# An antibody Fv against an ArnR1-like winged-helix protein

One arginine stood out on this largely helical site: the starting antibody's third heavy-chain loop met it with both a salt bridge and a backbone hydrogen bond. The target was an ArnR1-like winged helix-turn-helix domain-containing protein from Metallosphaera, possibly a single domain of it. All structures and binding outcomes here were in silico predictions, and none was measured.

Target sequence: MKSRRTSIEIVADILEVVSSGSGSKSSVMKNANLSEGLAGKYLDILRSKGLIDYVEGSYKLTEKGRQMLANFREIRKLELRLNELLNSTISQLS

Starting Fv: VH: QVQLKESGPGLVAPSQSLSITCTVSGFVLTTYNDNWIRQPPGKGLEWLGMIESDGSTTYNSALKSRLSITKDNSKSQVFLKMNSLQTDDTARYYCARVVSGLFFRGEFVYWGQGTLVTVSA VL: DIQMTQTTSSLSASLGDRVTISCRASHDIFGNLNWYQQKPDGTLKLLIYYANRLLSGVPSRFSGSGSGTDYSLTISNLEQEDVATYFCQQGYSSPVTFGGGTKLEIK

Predicted complex (target, then binder):
Amino acid sequence: MKSRRTSIEIVADILEVVSSGSGSKSSVMKNANLSEGLAGKYLDILRSKGLIDYVEGSYKLTEKGRQMLANFREIRKLELRLNELLNSTISQLS
Amino acid sequence: QVQLKESGPGLVAPSQSLSITCTVSGFVLTTYNDNWIRQPPGKGLEWLGMIESDGSTTYNSALKSRLSITKDNSKSQVFLKMNSLQTDDTARYYCARVVSGLFFRGEFVYWGQGTLVTVSA
Amino acid sequence: DIQMTQTTSSLSASLGDRVTISCRASHDIFGNLNWYQQKPDGTLKLLIYYANRLLSGVPSRFSGSGSGTDYSLTISNLEQEDVATYFCQQGYSSPVTFGGGTKLEIK
Repeated sequence: MKSRRTSIEIVADILEVVSSGSGSKSSVMKNANLSEGLAGKYLDILRSKGLIDYVEGSYKLTEKGRQMLANFREIRKLELRLNELLNSTISQLS
Repeated sequence: QVQLKESGPGLVAPSQSLSITCTVSGFVLTTYNDNWIRQPPGKGLEWLGMIESDGSTTYNSALKSRLSITKDNSKSQVFLKMNSLQTDDTARYYCARVVSGLFFRGEFVYWGQGTLVTVSA
Repeated sequence: DIQMTQTTSSLSASLGDRVTISCRASHDIFGNLNWYQQKPDGTLKLLIYYANRLLSGVPSRFSGSGSGTDYSLTISNLEQEDVATYFCQQGYSSPVTFGGGTKLEIK
């Protein structure tokens, strides 16, 4: 996709991978395209924030983690709607 | 209303360079990522690369050595240059826009009509 | 690269029919799947983003579904204006890649 992701984009990608049942560290590395060091850093942060839990060798979303993923998905919908409203409003001024 | 329109050379000889201009009207350019996509006759769509609002570029790695994407904000124009054309570069070339936001997901919300480029001796 | 496959290259149906177009990714794309309509004149328009989200202004007879590697676009109550080629596209991994398209005709 992009050659460089923001921290928020990386978090969203990890939450997507974990939500699909691919919650091992190696699966997160592969499917979210992260080095071992970077994957470890983000998984530790997400666990410390209560967004994921480590259970029997894999990460799973908590309720807080599921809600955050749902919010990321809704934010994109709202961004596209805002863009539409801005363009339609601006076109009335020109 | 947002509009994108490609303008290109039509016919180009092999080994020459392609230059296509995408002219954008009807909105603020700083909120979008601009992309180039092509479609060979009777075939599918191929993403070539993009330029972000800050001028950062990303290219399809298979074509990166031949591509350059630039822009001129004062003219509301985005440019594609492709070197060393061959006959299999014959395609309809499109510019397309992705809305900028918290993260990029590659939804091409706005498209130009496309311009046909034929590479033939 | 993630290969996108639309196994049906052309499809013929009657007005009012319910039509489903399939798309398969070579790798999990985690719902990052978009659908486009290309009219015969070459005009492209985004219909569905994020697998199942309808872009504002797109008729509600269009819907998307799927997850993982398997996705579909459904057109209910087919209308004459729906004559077009439909492309899926993954937005998960660079380079962005498209399916080969499914041409929809009425008759």

Antibody residues are marked HC (heavy chain) or LC (light chain) and numbered sequentially along each chain. Unmarked residues, such as that arginine, Arg76, are the target's. Each trial was built on and compared with the best design so far, and its swaps were dropped unless noted.

## LC CDR1 and the CDR3 loops

Trial 1, LC p.Asp28Asn, ranked worse. The aspartate had only grazed Ser20, and the variant had no reliable pose. So marginal a contact did not explain the cost of removing the charge.

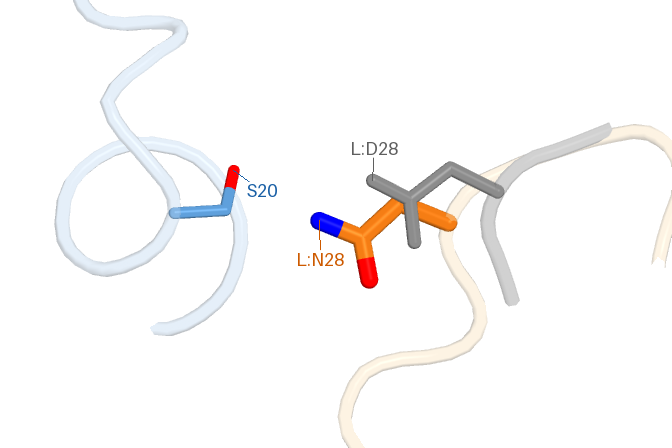
LC p.Asp28Asn near target Ser20, with the variant laid onto the earlier pose, the old side chain gray, the new one orange and target residues blue. Here and below, any dashes link polar atoms that lie close in one sampled model; a bond that most other predictions lack is treated as absent in the text.

Trial 2 combined HC p.Leu102Ile with LC p.Phe30Tyr and was strongly disfavored by the calculation. HC Leu102 had rested against Ile75, its backbone hydrogen-bonded to Glu79, while LC Phe30 had covered Glu16, Val17, Ser20 and Asn31. Isoleucine branches closer to the backbone and tyrosine adds a hydroxyl, but the variant could not be placed confidently and neither swap could be singled out.

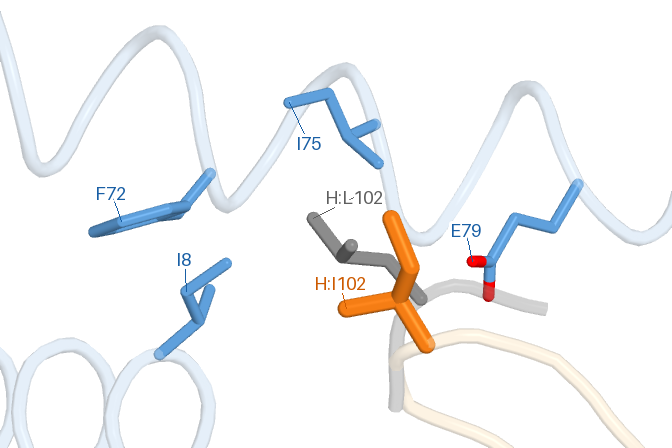
HC p.Leu102Ile with target Ile8, Phe72, Ile75 and Glu79.

In trial 3, LC p.Tyr92Ile underperformed badly in silico. The tyrosine had hydrogen-bonded to the backbone of Asn31. No dependable pose emerged, but a short hydrocarbon side chain could not have supplied that bond.

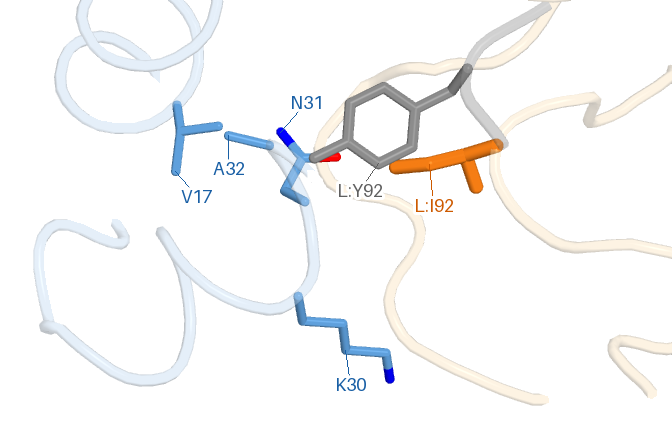
LC p.Tyr92Ile with target Val17, Lys30, Asn31 and Ala32.

## The surfaces around Asn83 and Asn31

HC p.Tyr32Leu, trial 4, was computed to be unfavorable. This CDR1 tyrosine had lain against Asn83 and hydrogen-bonded to both Asn83 and Asn87. The variant's placement was uncertain, though leucine plainly had no polar group to offer those amides.

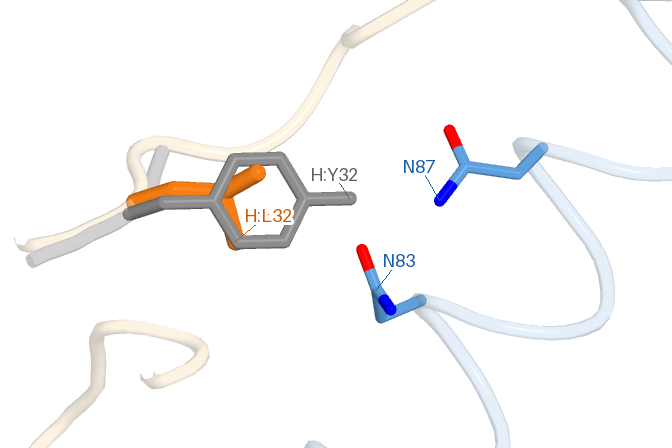
HC p.Tyr32Leu with target Asn83 and Asn87.

Trial 5 put HC p.Tyr32Val at the same position and ranked far worse, again without a trustworthy pose. Valine also lacks the hydroxyl and is shorter than leucine, so it probably gave up packing as well as hydrogen bonding.

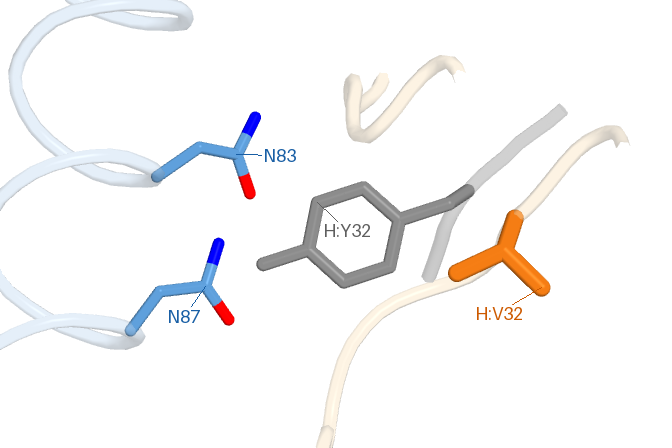
HC p.Tyr32Val with target Asn83 and Asn87.

With LC p.Tyr92Arg, trial 6 outperformed the starting design by a wide margin in silico and became the best design so far. Arginine kept the tyrosine's bond to the Asn31 backbone, leaned on Asp13, and formed salt bridges with Asp13 and Glu16. HC Arg105 also gained a salt bridge to Glu16. A long, positive hydrogen-bond donor appeared to suit this acidic patch, serving partners that tyrosine had only partly satisfied and isoleucine could not.

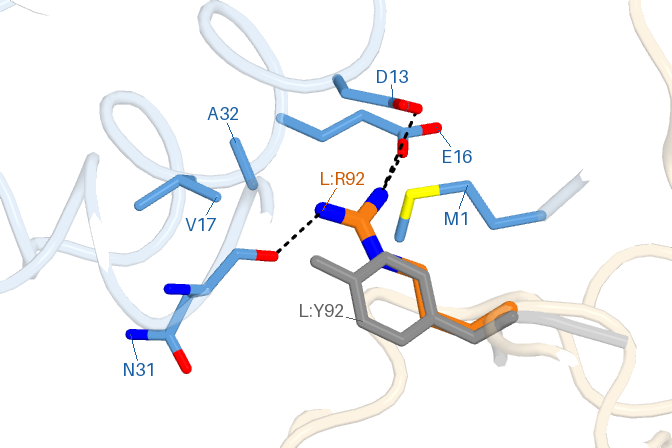
LC p.Tyr92Arg with target Met1, Asp13, Glu16, Val17, Asn31 and Ala32.

Trial 7 repeated HC p.Tyr32Leu on the new background, and the calculation disfavored it. This time a pose was available: leucine only brushed Asn83, and the tyrosine's hydrogen bonds were gone. HC Thr30 picked up a bond to Asn83 and HC Phe27 replaced HC Val28 against Ile90, apparently without making up the loss.

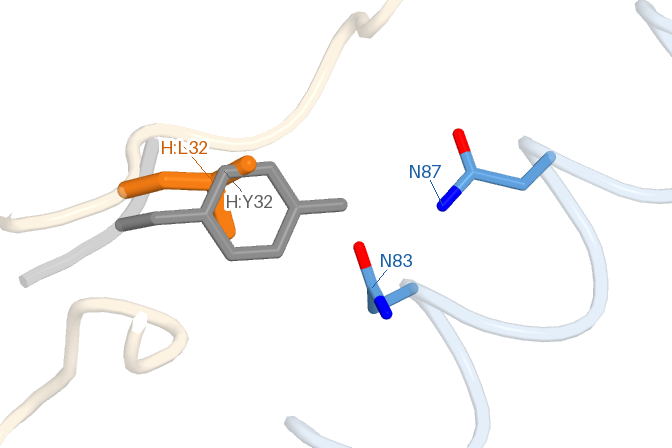
HC p.Tyr32Leu with target Asn83 and Asn87.

LC p.Phe30Asp and LC p.Ser94Asp, made together in trial 8, were computed to be highly unfavorable. LC Phe30 had spread over the patch around Val17, whereas LC Ser94 had hardly reached Met1. Losing the ring and adding negative charge near Glu16 was a plausible cause, but the pose was unresolved and the swaps were not tested separately.

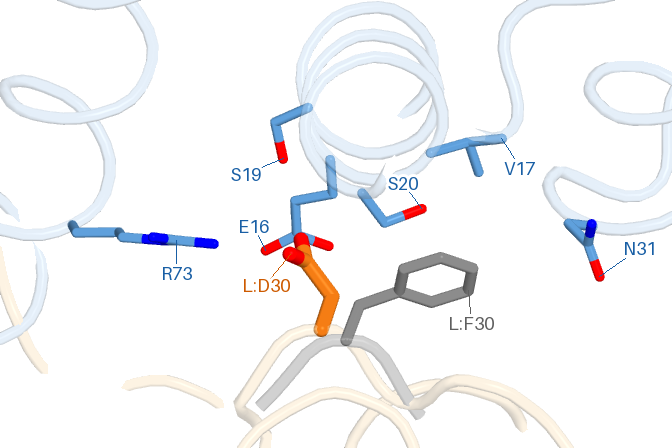
LC p.Phe30Asp, laid onto the earlier pose, with target Glu16, Val17, Ser19, Ser20, Asn31 and Arg73.

## Around Arg73 and Arg76

Trial 9, LC p.Arg53Tyr, ranked much worse. The CDR2 arginine had lain along Arg73 and hydrogen-bonded to its backbone, and in the starting design it had paired with Glu74. Tyrosine settled against Lys77 instead. Packing shifted elsewhere too, with HC Val2 leaving Asn87 and HC Trp47 meeting Met1. Arginine's flexible reach and charge probably fitted here better than a rigid ring.

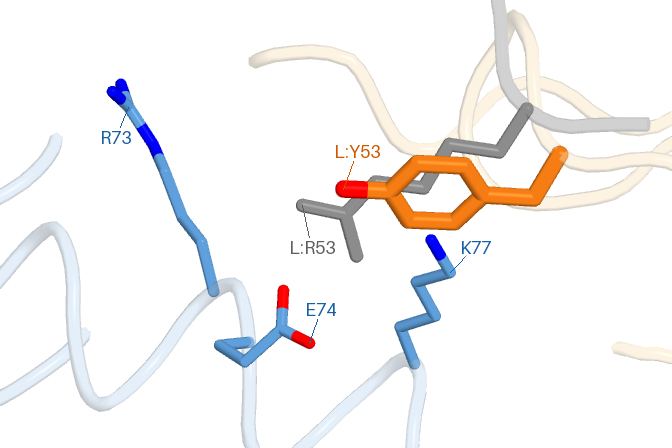
LC p.Arg53Tyr with target Arg73, Glu74 and Lys77.

In trial 10, LC p.Arg53Tyr plus the reversion LC p.Arg92Tyr underperformed heavily in silico. The pair removed the arginine lying on Arg73 and the one bridging Asp13 and Glu16, and left no credible pose. This agreed with trials 6 and 9, each of which had favored arginine over tyrosine at one of these positions.

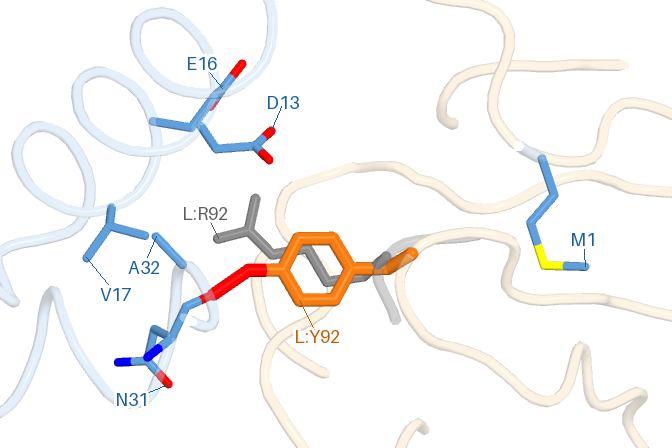
LC p.Arg92Tyr with target Met1, Asp13, Glu16, Val17, Asn31 and Ala32.

The calculation strongly disfavored HC p.Val99Leu in trial 11. This CDR3 valine had nestled against Leu80 and Asn83 while its backbone bonded to Arg76. The longer leucine may have crowded the helix and displaced that backbone, although the variant's pose was too uncertain to confirm it.

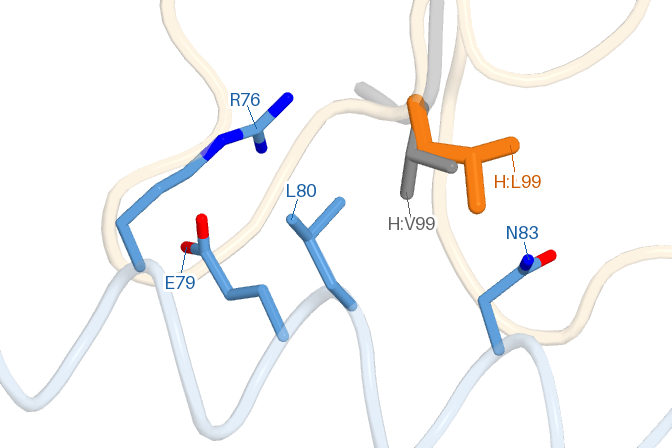
HC p.Val99Leu, laid onto the earlier pose, with target Arg76, Glu79, Leu80 and Asn83.

Trial 12 made LC p.Phe30Tyr alone, which ranked better and was carried forward. The ring still covered Glu16, Val17 and Ser20, but it left Asn31, and the residue's backbone gained a hydrogen bond to Arg73. Tyrosine may have suited this partly polar patch by keeping the ring while adding polarity. The result cast suspicion on HC p.Leu102Ile in trial 2, though the background had changed since then.

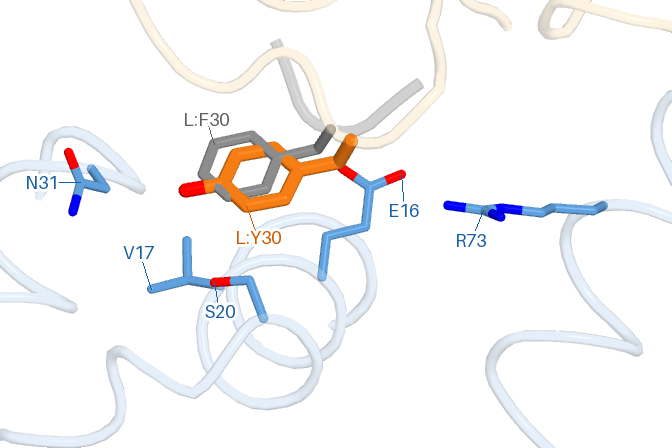
LC p.Phe30Tyr with target Glu16, Val17, Ser20, Asn31 and Arg73.

## The target's N terminus and the interface rim

HC p.Ser56Asp ranked about level with the best design so far in trial 13 and was not kept. Neither side chain at this CDR2 position held a lasting contact with the target, so the added charge presumably had little to act on. Contacts in HC CDR1 rearranged with no evident net effect.

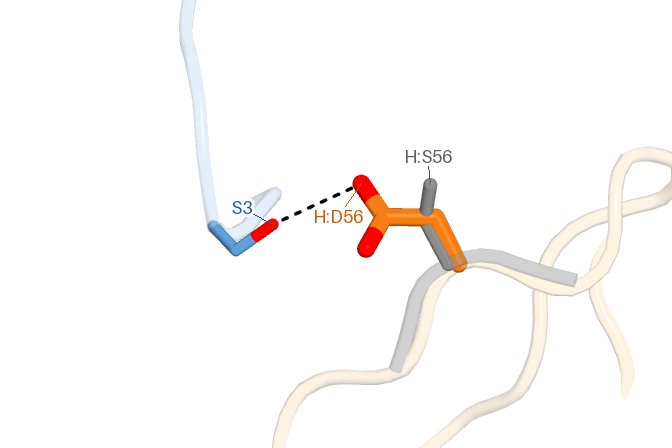
HC p.Ser56Asp near target Ser3.

Trial 14 paired HC p.Phe104Trp with LC p.Leu55Met, was computed to be favorable, and became the best design so far. The phenylalanine had touched Lys2 and Arg76, whereas tryptophan lay across Met1 and Lys2, its backbone bonded to Glu9. LC Met55 just reached Leu80, where the leucine had made no stable contact. Meanwhile HC Glu52 went from packing against Lys2 to a salt bridge with it, and HC Leu29 met Leu86, while HC Met50 and HC Thr58 let go of the N terminus. The broader ring may have cradled the target's first residues better, but the credit belonged to the pair.

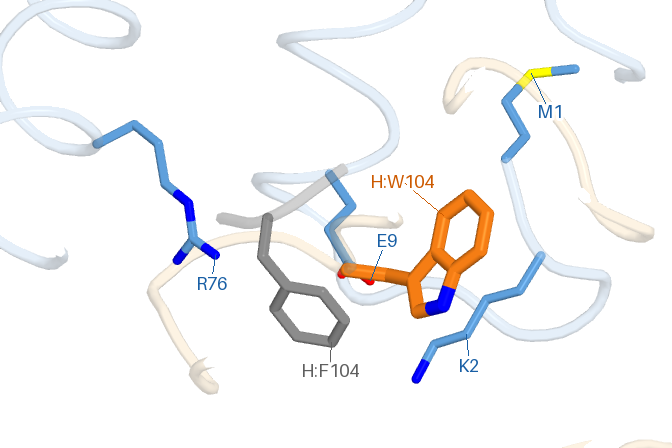
HC p.Phe104Trp with target Met1, Lys2, Glu9 and Arg76.

In trial 15, HC p.Asn33Tyr ranked far worse. The CDR1 asparagine had had no regular target partner, and tyrosine reached Lys2. However, the salt bridge from HC Glu52 to Lys2 disappeared, as did the packing of HC Thr30 and HC Tyr32 on Asn83. The bulky ring seemed to buy its contact at its neighbors' expense.

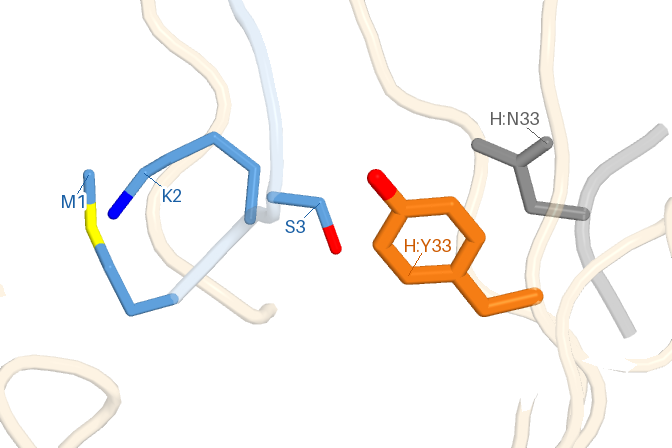
HC p.Asn33Tyr with target Met1, Lys2 and Ser3.

HC p.Ser100Arg underperformed in silico in trial 16. The CDR3 serine had only skimmed Arg76, while arginine formed a salt bridge with Glu9 but came close to the positive Lys2. HC Glu52 lost its bridge to Lys2, and HC Phe103 left Ala12. Although HC Arg105 gained bridges to Asp13 and Glu16, the repulsion and lost contacts appeared to weigh more.

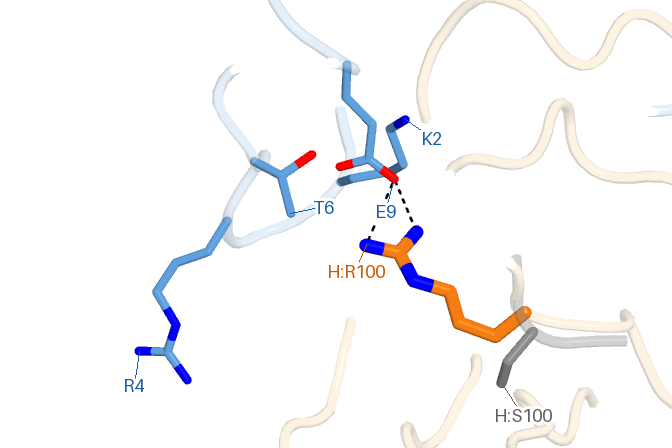
HC p.Ser100Arg with target Lys2, Arg4, Thr6 and Glu9.

Trial 17, LC p.Asn52Asp, was computed to be roughly neutral and was not kept. The CDR2 asparagine had made glancing contact with Arg73, and aspartate held none. An opposite charge nearby did not produce a salt bridge.

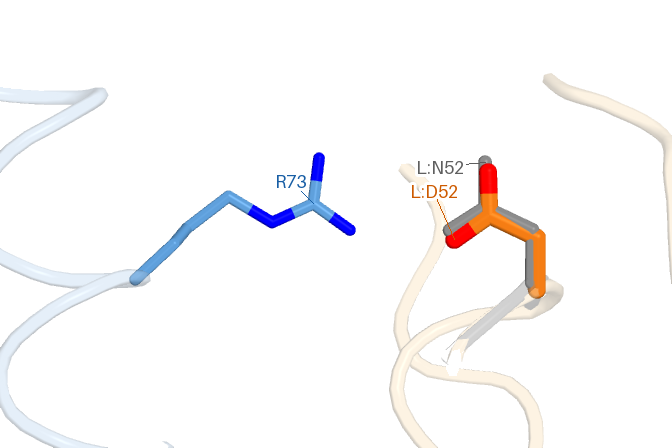
LC p.Asn52Asp near target Arg73.

## The whole interface

The best design overall came from trial 14 and carried LC p.Tyr92Arg, LC p.Phe30Tyr, HC p.Phe104Trp and LC p.Leu55Met. It ranked far better than the start, and its interface was predicted with confidence.

Final Fv: VH: QVQLKESGPGLVAPSQSLSITCTVSGFVLTTYNDNWIRQPPGKGLEWLGMIESDGSTTYNSALKSRLSITKDNSKSQVFLKMNSLQTDDTARYYCARVVSGLFWRGEFVYWGQGTLVTVSA VL: DIQMTQTTSSLSASLGDRVTISCRASHDIYGNLNWYQQKPDGTLKLLIYYANRLMSGVPSRFSGSGSGTDYSLTISNLEQEDVATYFCQQGRSSPVTFGGGTKLEIK

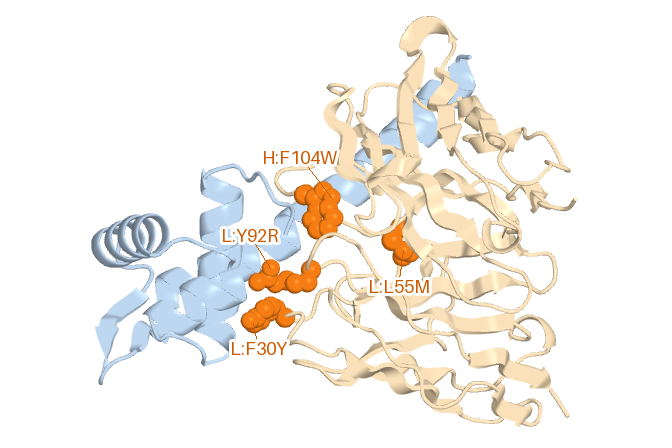
The final complex, with the target pale blue, the antibody pale orange and side chains that differ from the start as orange spheres.

The predictions favored a long, positive donor at LC position 92, reaching Asp13, Glu16 and the Asn31 backbone, which gave the clearest gain. They preferred an aromatic ring at LC position 30 over Val17, ideally tyrosine, and arginine at LC position 53 beside Arg73 and Glu74. On the heavy chain they favored HC Tyr32 for hydrogen bonds to Asn83 and Asn87, and compact HC Val99 against Leu80. HC Trp104 over Met1 and Lys2 was favored only in combination with LC Met55.

HC Leu102 and HC Phe103 covered the hydrophobic patch of Ile8, Phe72 and Ile75, while HC Glu52 and HC Glu107 paired with Lys2 and Arg76. None of these was varied alone, so their importance was inferred from the modelled contacts.

The predictions argued against aliphatic replacements for the hydrogen-bonding tyrosines, extra bulk at HC positions 33 and 99, and positive charge next to Lys2. Acidic swaps at HC position 56 and LC position 52 offered nothing, and removing the acid at LC position 28 was unfavorable. New contacts tended to be favored when the existing polar network survived them.